Scientist: A histidine, next to last in the chain, marks the site on our target, an outer membrane beta-barrel protein from Alteromonas. The binder is a nanobody, numbered sequentially rather than by an antibody scheme.

Target: MLVATLSIKQFENTPEGVPIRDSEAAAVRSDLFYFFEGEDFFQIALKYQNENAQNNVFDYTGIGMDLAYTYPLAVFSKPLKLTVAYQLDVRDYASEQDGGIGREDDRHVVEMSADYAIHNNVDIKLSTQYGDFASSVDGANYQETIAELGINVHF

Starting binder: QVQLQQSGGGLVQAGGSLRLSCAASGREFQISSIGWFRQAPGKEREFVGGITGVGDTTTYADSVRGRFTISRDDAKATVYLQMNSLKPEDTAVYYCATALGEIDLDDEDDYDIWGQGTQVTVSS

Structure prediction before any mutation:
């Protein structure tokens, strides 16, 4: 089974004592979901964003791609959901010729997670992600690894 | 297409608890984001809380944070709103709403399908 979605949004940000830039943004996201017969599914998303500030310094165009595969199964007769995901986001700032900062940033993230309903009212989620942030600005590159354990109790 | 069935409302004393249910149909439930909204008499409908389709991330309005909990049961295709420490100010018609994929959970215009509404009345 194939499902497609499309989202188009426009935002205006007006500063009211918050440390954010005054800007307008437009964002488009399109997703494609493919469901296999075993209830597992695959997701592809394409993302586009353009943000314009009043003074051009931080204007940018962003493009991105999300990939995910989710595999639901039963372990000891309780649901387990496994997900592996990859995210690519590229951001191009306005050139210095146009009054911008002339910067390009690339972000790559791989995530793996497991969500297990260990009890009728208790879920355990384990996730790990590895991120690689690259920039055209010297010294702004970094890598990070995050591991998280979550416990959700619901009555 | 996804359809929503709500249940679990009613009358309760202040300080009490209720659980609302929002049951969906269809295989697409696994990728559906679900939001809860409420409307008190003479007021605009407001966001209560929501849960994302992929990732199961929850978000709550400040007025209910710490008292309300949203959970998802994929096997029953159902989202629950557990309401604890209820106050008379929580009296409203509660709606669940859904959309496919990733949305802004607190933006009611992002939701495609709305449940019928369930009355919750909290007496003092």
């Amino acid at each position: 089974m194939l499902v497609a979605t499309l989202s188009i949004k426009q935002f205006e940000n007006t500063p009211e004592g918050v440390p954010i830039r005054d800007s307008e943004a437009a964002a488009v996201r399109s997703d494609l979901f493919y469901f296999f017969e075993g209830e597992d599914f695959f997701q592809i998303a394409l993302k586009y964003q353009n943000e314009n500030a009043q003074n051009n310094v931080f204007d940018y165009t962003g493009i991105g791609m999300d990939l995910a595969y989710t595999y639901p199964l039963a372990v000891f007769s309780k649901p387990l959901k496994l997900t592996v995901a990859y995210q690519l986001d590229v951001r191009d700032y306005a050139s210095e010729q146009d009054g911008g900062i002339g910067r390009e940033d690339d972000r790559h993230v791989v995530e793996m997670s497991a969500d297990y309903a260990i009890h009728n009212n208790v879920d355990i989620k384990l996730s790990t992600q590895y991120g690689d942030f690259a920039s055209s600005v010297d010294g702004a590159n970094y890598q990070e690894t995050i591991a998280e354990l979550g416990i959700n109790v619901h009555f | 297409q996804v359809q929503l069935q709500q249940s679990g409302g009613g009358l309760v004393q202040a300080g009490g608890s209720l659980r609302l249910s929002c049951a969906a149909s269809g295989r697409e439930f696994q990728i559906s984001s679900i939001g809860w909204f409420r409307q008190a008499p003479g007021k605009e409908r407001e966001f209560v809380g929501g849960i994302t389709g992929v990732g199961d991330t929850t978000t709550y309005a400040d007025s209910v944070r710490g008292r309300f909990t949203i959970s998802r049961d994929d096997a029953k295709a159902t989202v629950y709103l557990q309401m604890n420490s209820l106050k008379p100010e929580d009296t409203a018609v509660y709606y669940c709403a859904t959309a496919l994929g990733e949305i802004d959970l607190d933006d009611e215009d992002d939701y495609d399908i709305w449940g019928q509404g369930t009355q919750v009345t909290v007496s003092s």

Colleague: Every structure and binding effect here is a computational prediction, not a laboratory measurement. Each mutant is built on, and compared with, the best design so far, called the reference.

Scientist: How does binding shift, if at all, with E28A, I31S, D107N and D110E?

Colleague: Downward, in the prediction. The first two shorten CDR1 side chains, while in CDR3 one acid is neutralized and another lengthened. Neither this mutant nor the start has a reliable pose, so contacts cannot explain the drop.

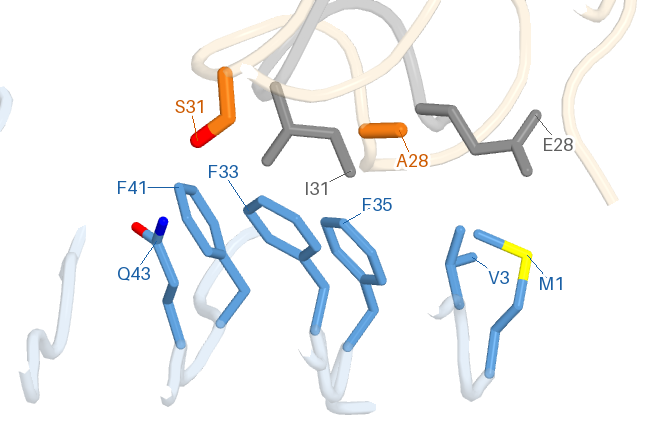
I31S and E28A, with old side chains gray, new ones orange, and target residues including V3, F33, F35 and F41 blue. Here and below, any dashes link polar atoms that lie close in one sampled model; the text goes by what most predictions agree on, which may be fewer bonds.

Scientist: Is the effect of E102G on affinity positive, negative or null?

Colleague: Positive, as computed, and it becomes the reference. A credible pose emerges, with the backbone of G102 in CDR3 hydrogen bonding to target R29 and D31. Removing the glutamate may let the loop approach without crowding or charge repulsion from D31.

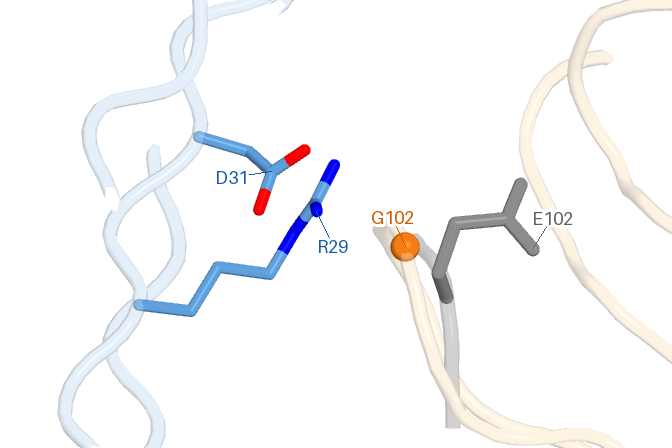
E102G beside target R29 and D31.

Scientist: How would you describe the impact of E28L?

Colleague: Negligible, by prediction, so the reference stays. In CDR1, E28 has no stable partner, whereas leucine rests against target V3. Binder V54 also gains target F41, but binder R27 loses target F35, so the changes may cancel.

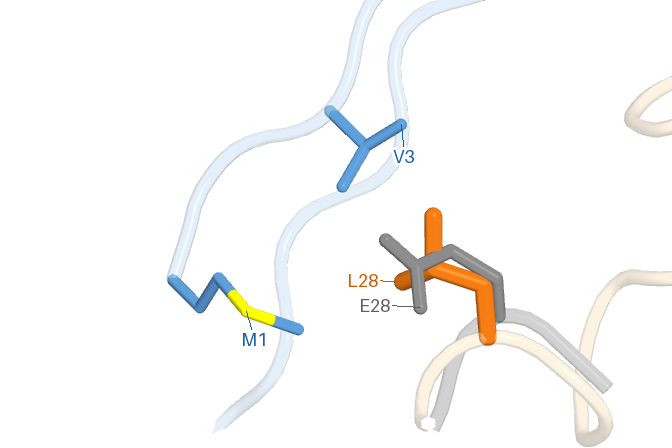
E28L near target M1 and V3.

Scientist: True or false: the V54K mutant and the reference bind about equally.

Colleague: False; the mutant is predicted to bind far worse. V54 in CDR2 lies against target F33, and with lysine the binder cannot be placed reliably. A long, charged side chain probably suits that aromatic surface poorly.

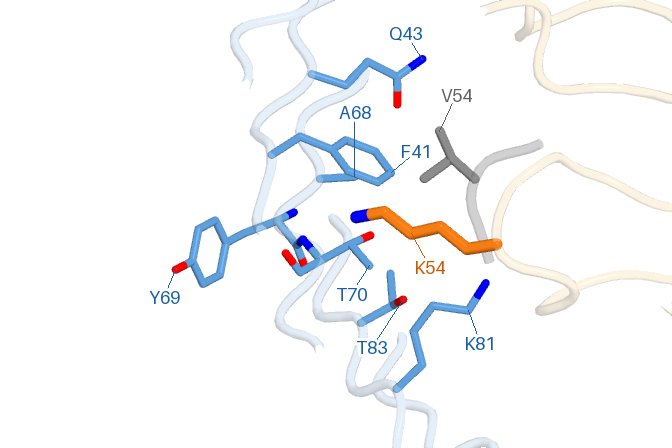
V54K laid onto the reference pose, near target F41, Q43, T70 and K81.

Scientist: Rank the mutant carrying E28L, G55L, D107T and D110S against the reference.

Colleague: The mutant is predicted to be stronger, and all four mutations carry forward. L28 reaches target V3 and F35. In CDR2, G55L trades a backbone hydrogen bond to target K125 for packing against target T83 and A85. Both CDR3 aspartates give up salt bridges to target K9, but T107 hydrogen bonds to it and lies alongside it, while S110 has no lasting contact.

Elsewhere, binder Q30 and V54 gain target F41, while binder R27, I31 and D56 lose contacts with target F35, V3 and K125, respectively. Added nonpolar packing may explain the gain, though no single mutation can take the credit.

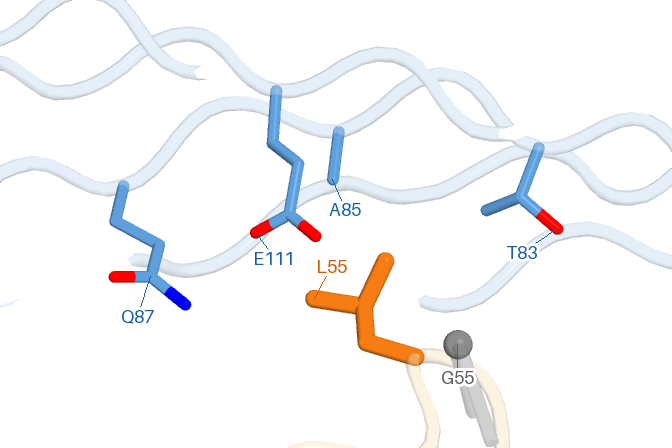
G55L beside target T83, A85, Q87 and E111.

Scientist: Is the binder improved by I31V with L55P?

Colleague: It appears not; predicted binding worsens sharply. In the reference, I31 nestles among target F33, F35 and F41, and L55 covers target T83 and A85. The mutant has no dependable pose. Valine is smaller and proline constrains the backbone, so either could contribute.

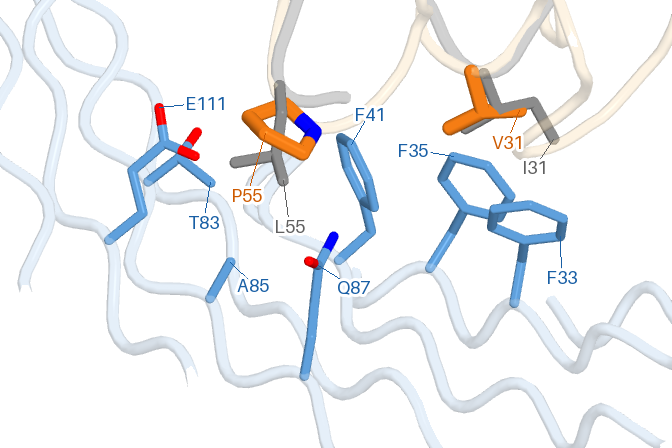
I31V and L55P with target F33, F35, F41, T83 and A85.

Scientist: Which way does binding move, if at all, with I31V and L100A?

Colleague: The prediction moves downward. V31 keeps the same target phenylalanines, and position 100 in CDR3 only grazes target T5 before and after. The contacts don't explain the loss, although smaller side chains might fit more loosely.

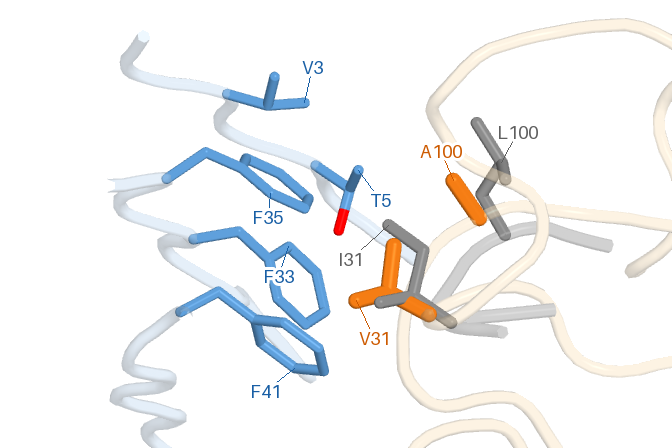
I31V and L100A near target T5, F33, F35 and F41.

Scientist: Are D56Y and G102Y together positive, negative or null?

Colleague: Strongly negative, as modelled. D56 in CDR2 sits near the like charge of target D115, and the G102 backbone bonds to target D31. With both tyrosines, no convincing pose remains. Their bulk may outweigh any relief from repulsion.

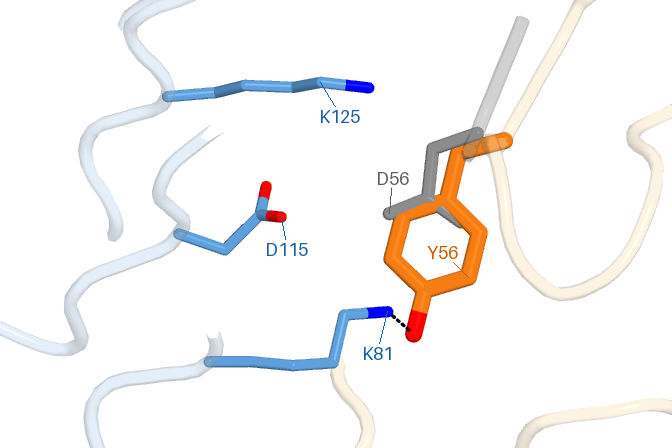
D56Y near target K81, D115 and K125.

Scientist: What impact do you expect from Q30R?

Colleague: Negative, most likely, going by the prediction. Q30 in CDR1 leans on target F41. Arginine moves to target F35 and forms a salt bridge with target E39, plus a hydrogen bond to its backbone. Polar contacts compete with water, and these may not repay leaving F41.

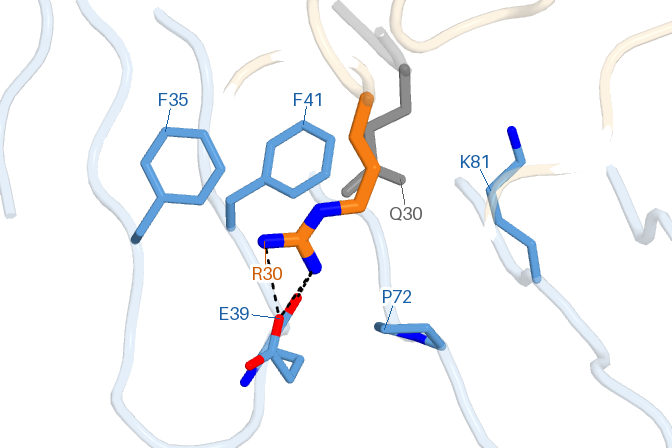
Q30R with target F35, E39 and F41.

Scientist: Suppose I claim that L55I with G102A leaves binding about equal. True or false?

Colleague: False; computed binding is much worse. The reference has L55 against target T83 and A85 and G102 bonded to target D31, but the mutant's placement is uncertain. Isoleucine branches closer to the backbone, and alanine permits fewer backbone shapes than glycine. Either might spoil a close fit.

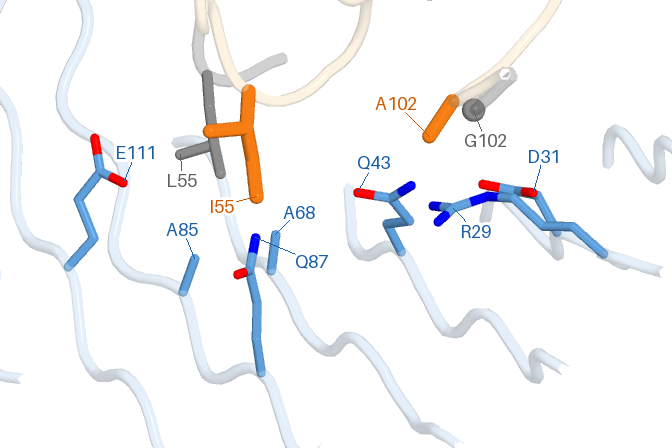
L55I and G102A laid onto the reference pose, with target R29, D31, A85 and Q87.

Scientist: Which binds more strongly, the reference or the mutant with G53P and D104E?

Colleague: The mutant, by prediction, so it is the new reference. Position 53 in CDR2 makes no persistent target contact either way, though proline may stiffen the loop. In CDR3, D104E exchanges a salt bridge with target K9 for packing against it, and binder I31 regains target V3. The two mutations' effects cannot be separated.

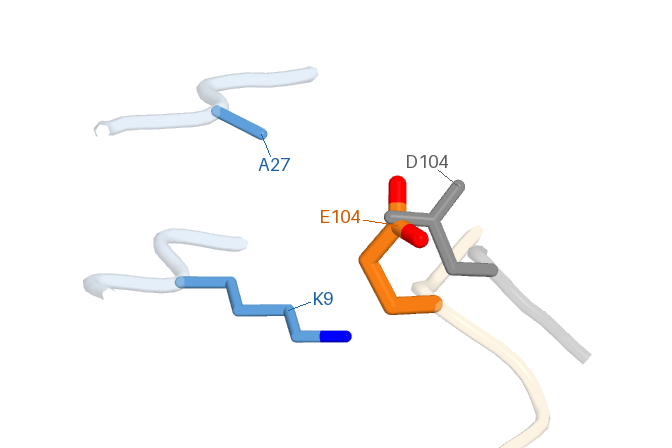
D104E beside target K9 and A27.

Scientist: Does S110Q improve the binder?

Colleague: Apparently not; predicted binding is about the same, and the reference stands. Serine just brushes target S7, while glutamine hydrogen bonds to it and to the backbone of target I8. Framework D73 loses its hydrogen bond to target H154, perhaps offsetting that.

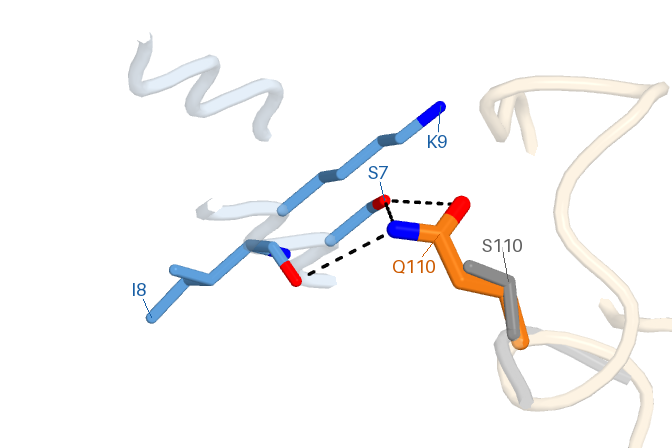
S110Q with target S7, I8 and K9.

Scientist: How does binding respond to V54N with G101N?

Colleague: It falls steeply in the prediction. V54 presses on target F41, and G101 in CDR3 skims target T5, D31 and F33. The mutant lacks a trustworthy pose. Asparagine could be too polar at 54, too large at 101, or both.

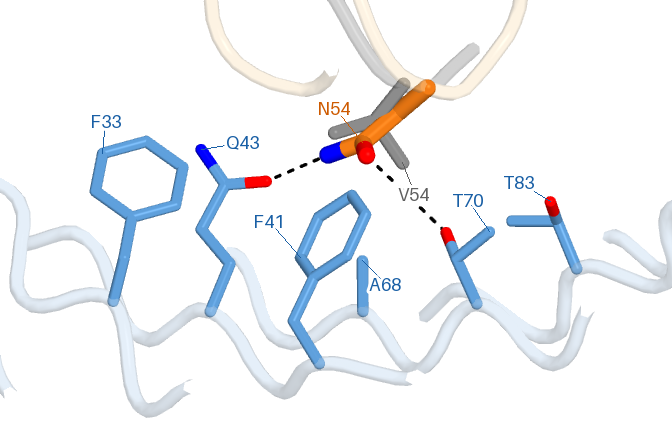
V54N near target F33, F41 and Q43.

Scientist: Take D56Y, G102K, E104N and T107E: positive, negative or null?

Colleague: Very negative, as computed. In the reference, D56 forms a salt bridge with target K125 despite nearby target D115, G102 bonds to target D31, and E104 and T107 hold target K9. Every mutation changes charge, and no clear pose survives, so the cause is unresolved.

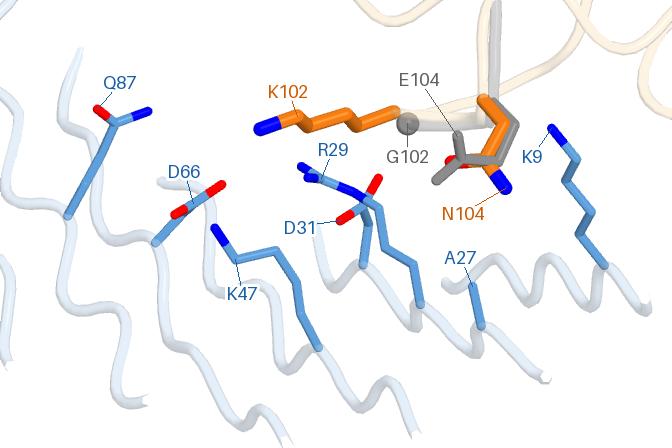
G102K and E104N laid onto the reference pose, near target K9, R29 and D31.

Scientist: How would you describe the effect of V54L?

Colleague: A large predicted loss. Leucine keeps valine's contact with target F41 and adds target Q43. Binder L55 gains target E111, and framework R19 switches from packing to hydrogen bonding with target H154. These contacts don't account for the drop, but the position may need valine's compact shape.

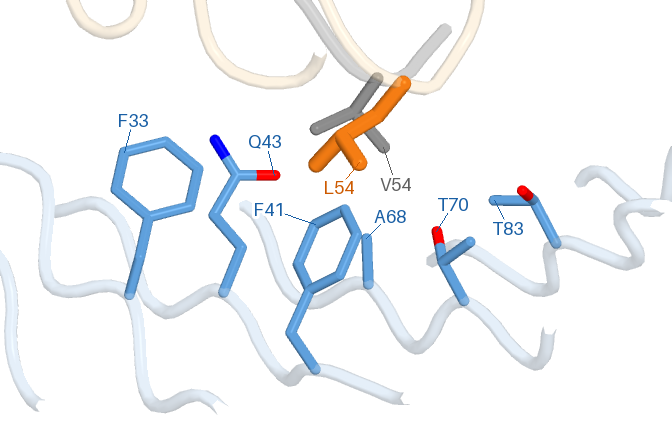
V54L beside target F33, F41 and Q43.

Scientist: True or false: the mutant with R27F and I31F binds about as well as the reference.

Colleague: False; it is expected to bind far worse. R27 in CDR1 has no steady partner here, while I31 fits among target V3, F33, F35 and F41. The mutant has no reliable pose. A ring at 31 may overfill that patch, though R27F could contribute.

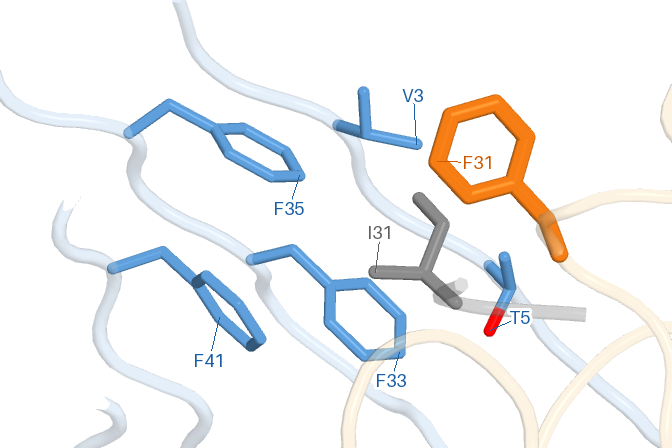
I31F among target V3, F33, F35 and F41.

Scientist: Which design is best overall?

Colleague: The one carrying E28L, G53P, G55L, E102G, D104E, D107T and D110S. It is predicted to bind far better than the start, with moderate confidence in its interface.

Final binder: QVQLQQSGGGLVQAGGSLRLSCAASGRLFQISSIGWFRQAPGKEREFVGGITPVLDTTTYADSVRGRFTISRDDAKATVYLQMNSLKPEDTAVYYCATALGGIELDTEDSYDIWGQGTQVTVSS

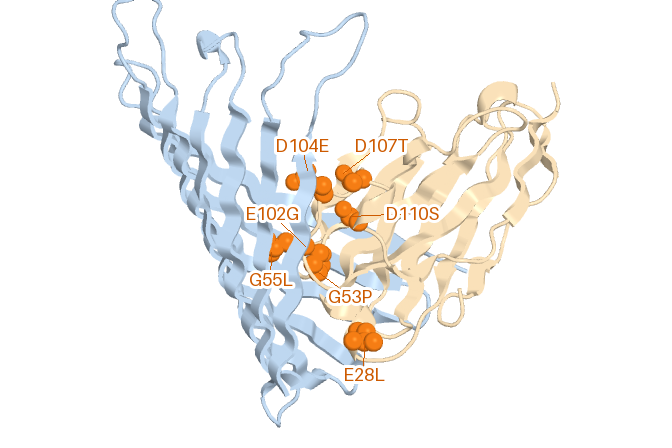
The final complex, with the target pale blue, the binder pale orange and side chains that differ from the start as orange spheres.

Scientist: What does this target want from a binder?

Colleague: The predictions favor closely fitting aliphatic side chains on its strands: I31 on the target's phenylalanine patch, V54 on target F41 and L55 on target A85. Neutral Q30 also suits F41. In CDR3, they favor glycine at 102, offering its backbone to target D31, with I103 on target S7 and acidic or polar E104, D106 and T107 around target K9.

The binder's framework contributes polar and charged contacts, untested by mutation: R19, D73, K76 and Y80 gather around target H154, and D74 pairs with target K81.

The predictions argue against lysine or leucine at binder position 54 and arginine at 30. Resizing I31 or giving 102 a side chain also looks risky, though most of that evidence comes from combined mutations. Extra hydrogen bonds alone bring no predicted gain, so preserve the close fit first.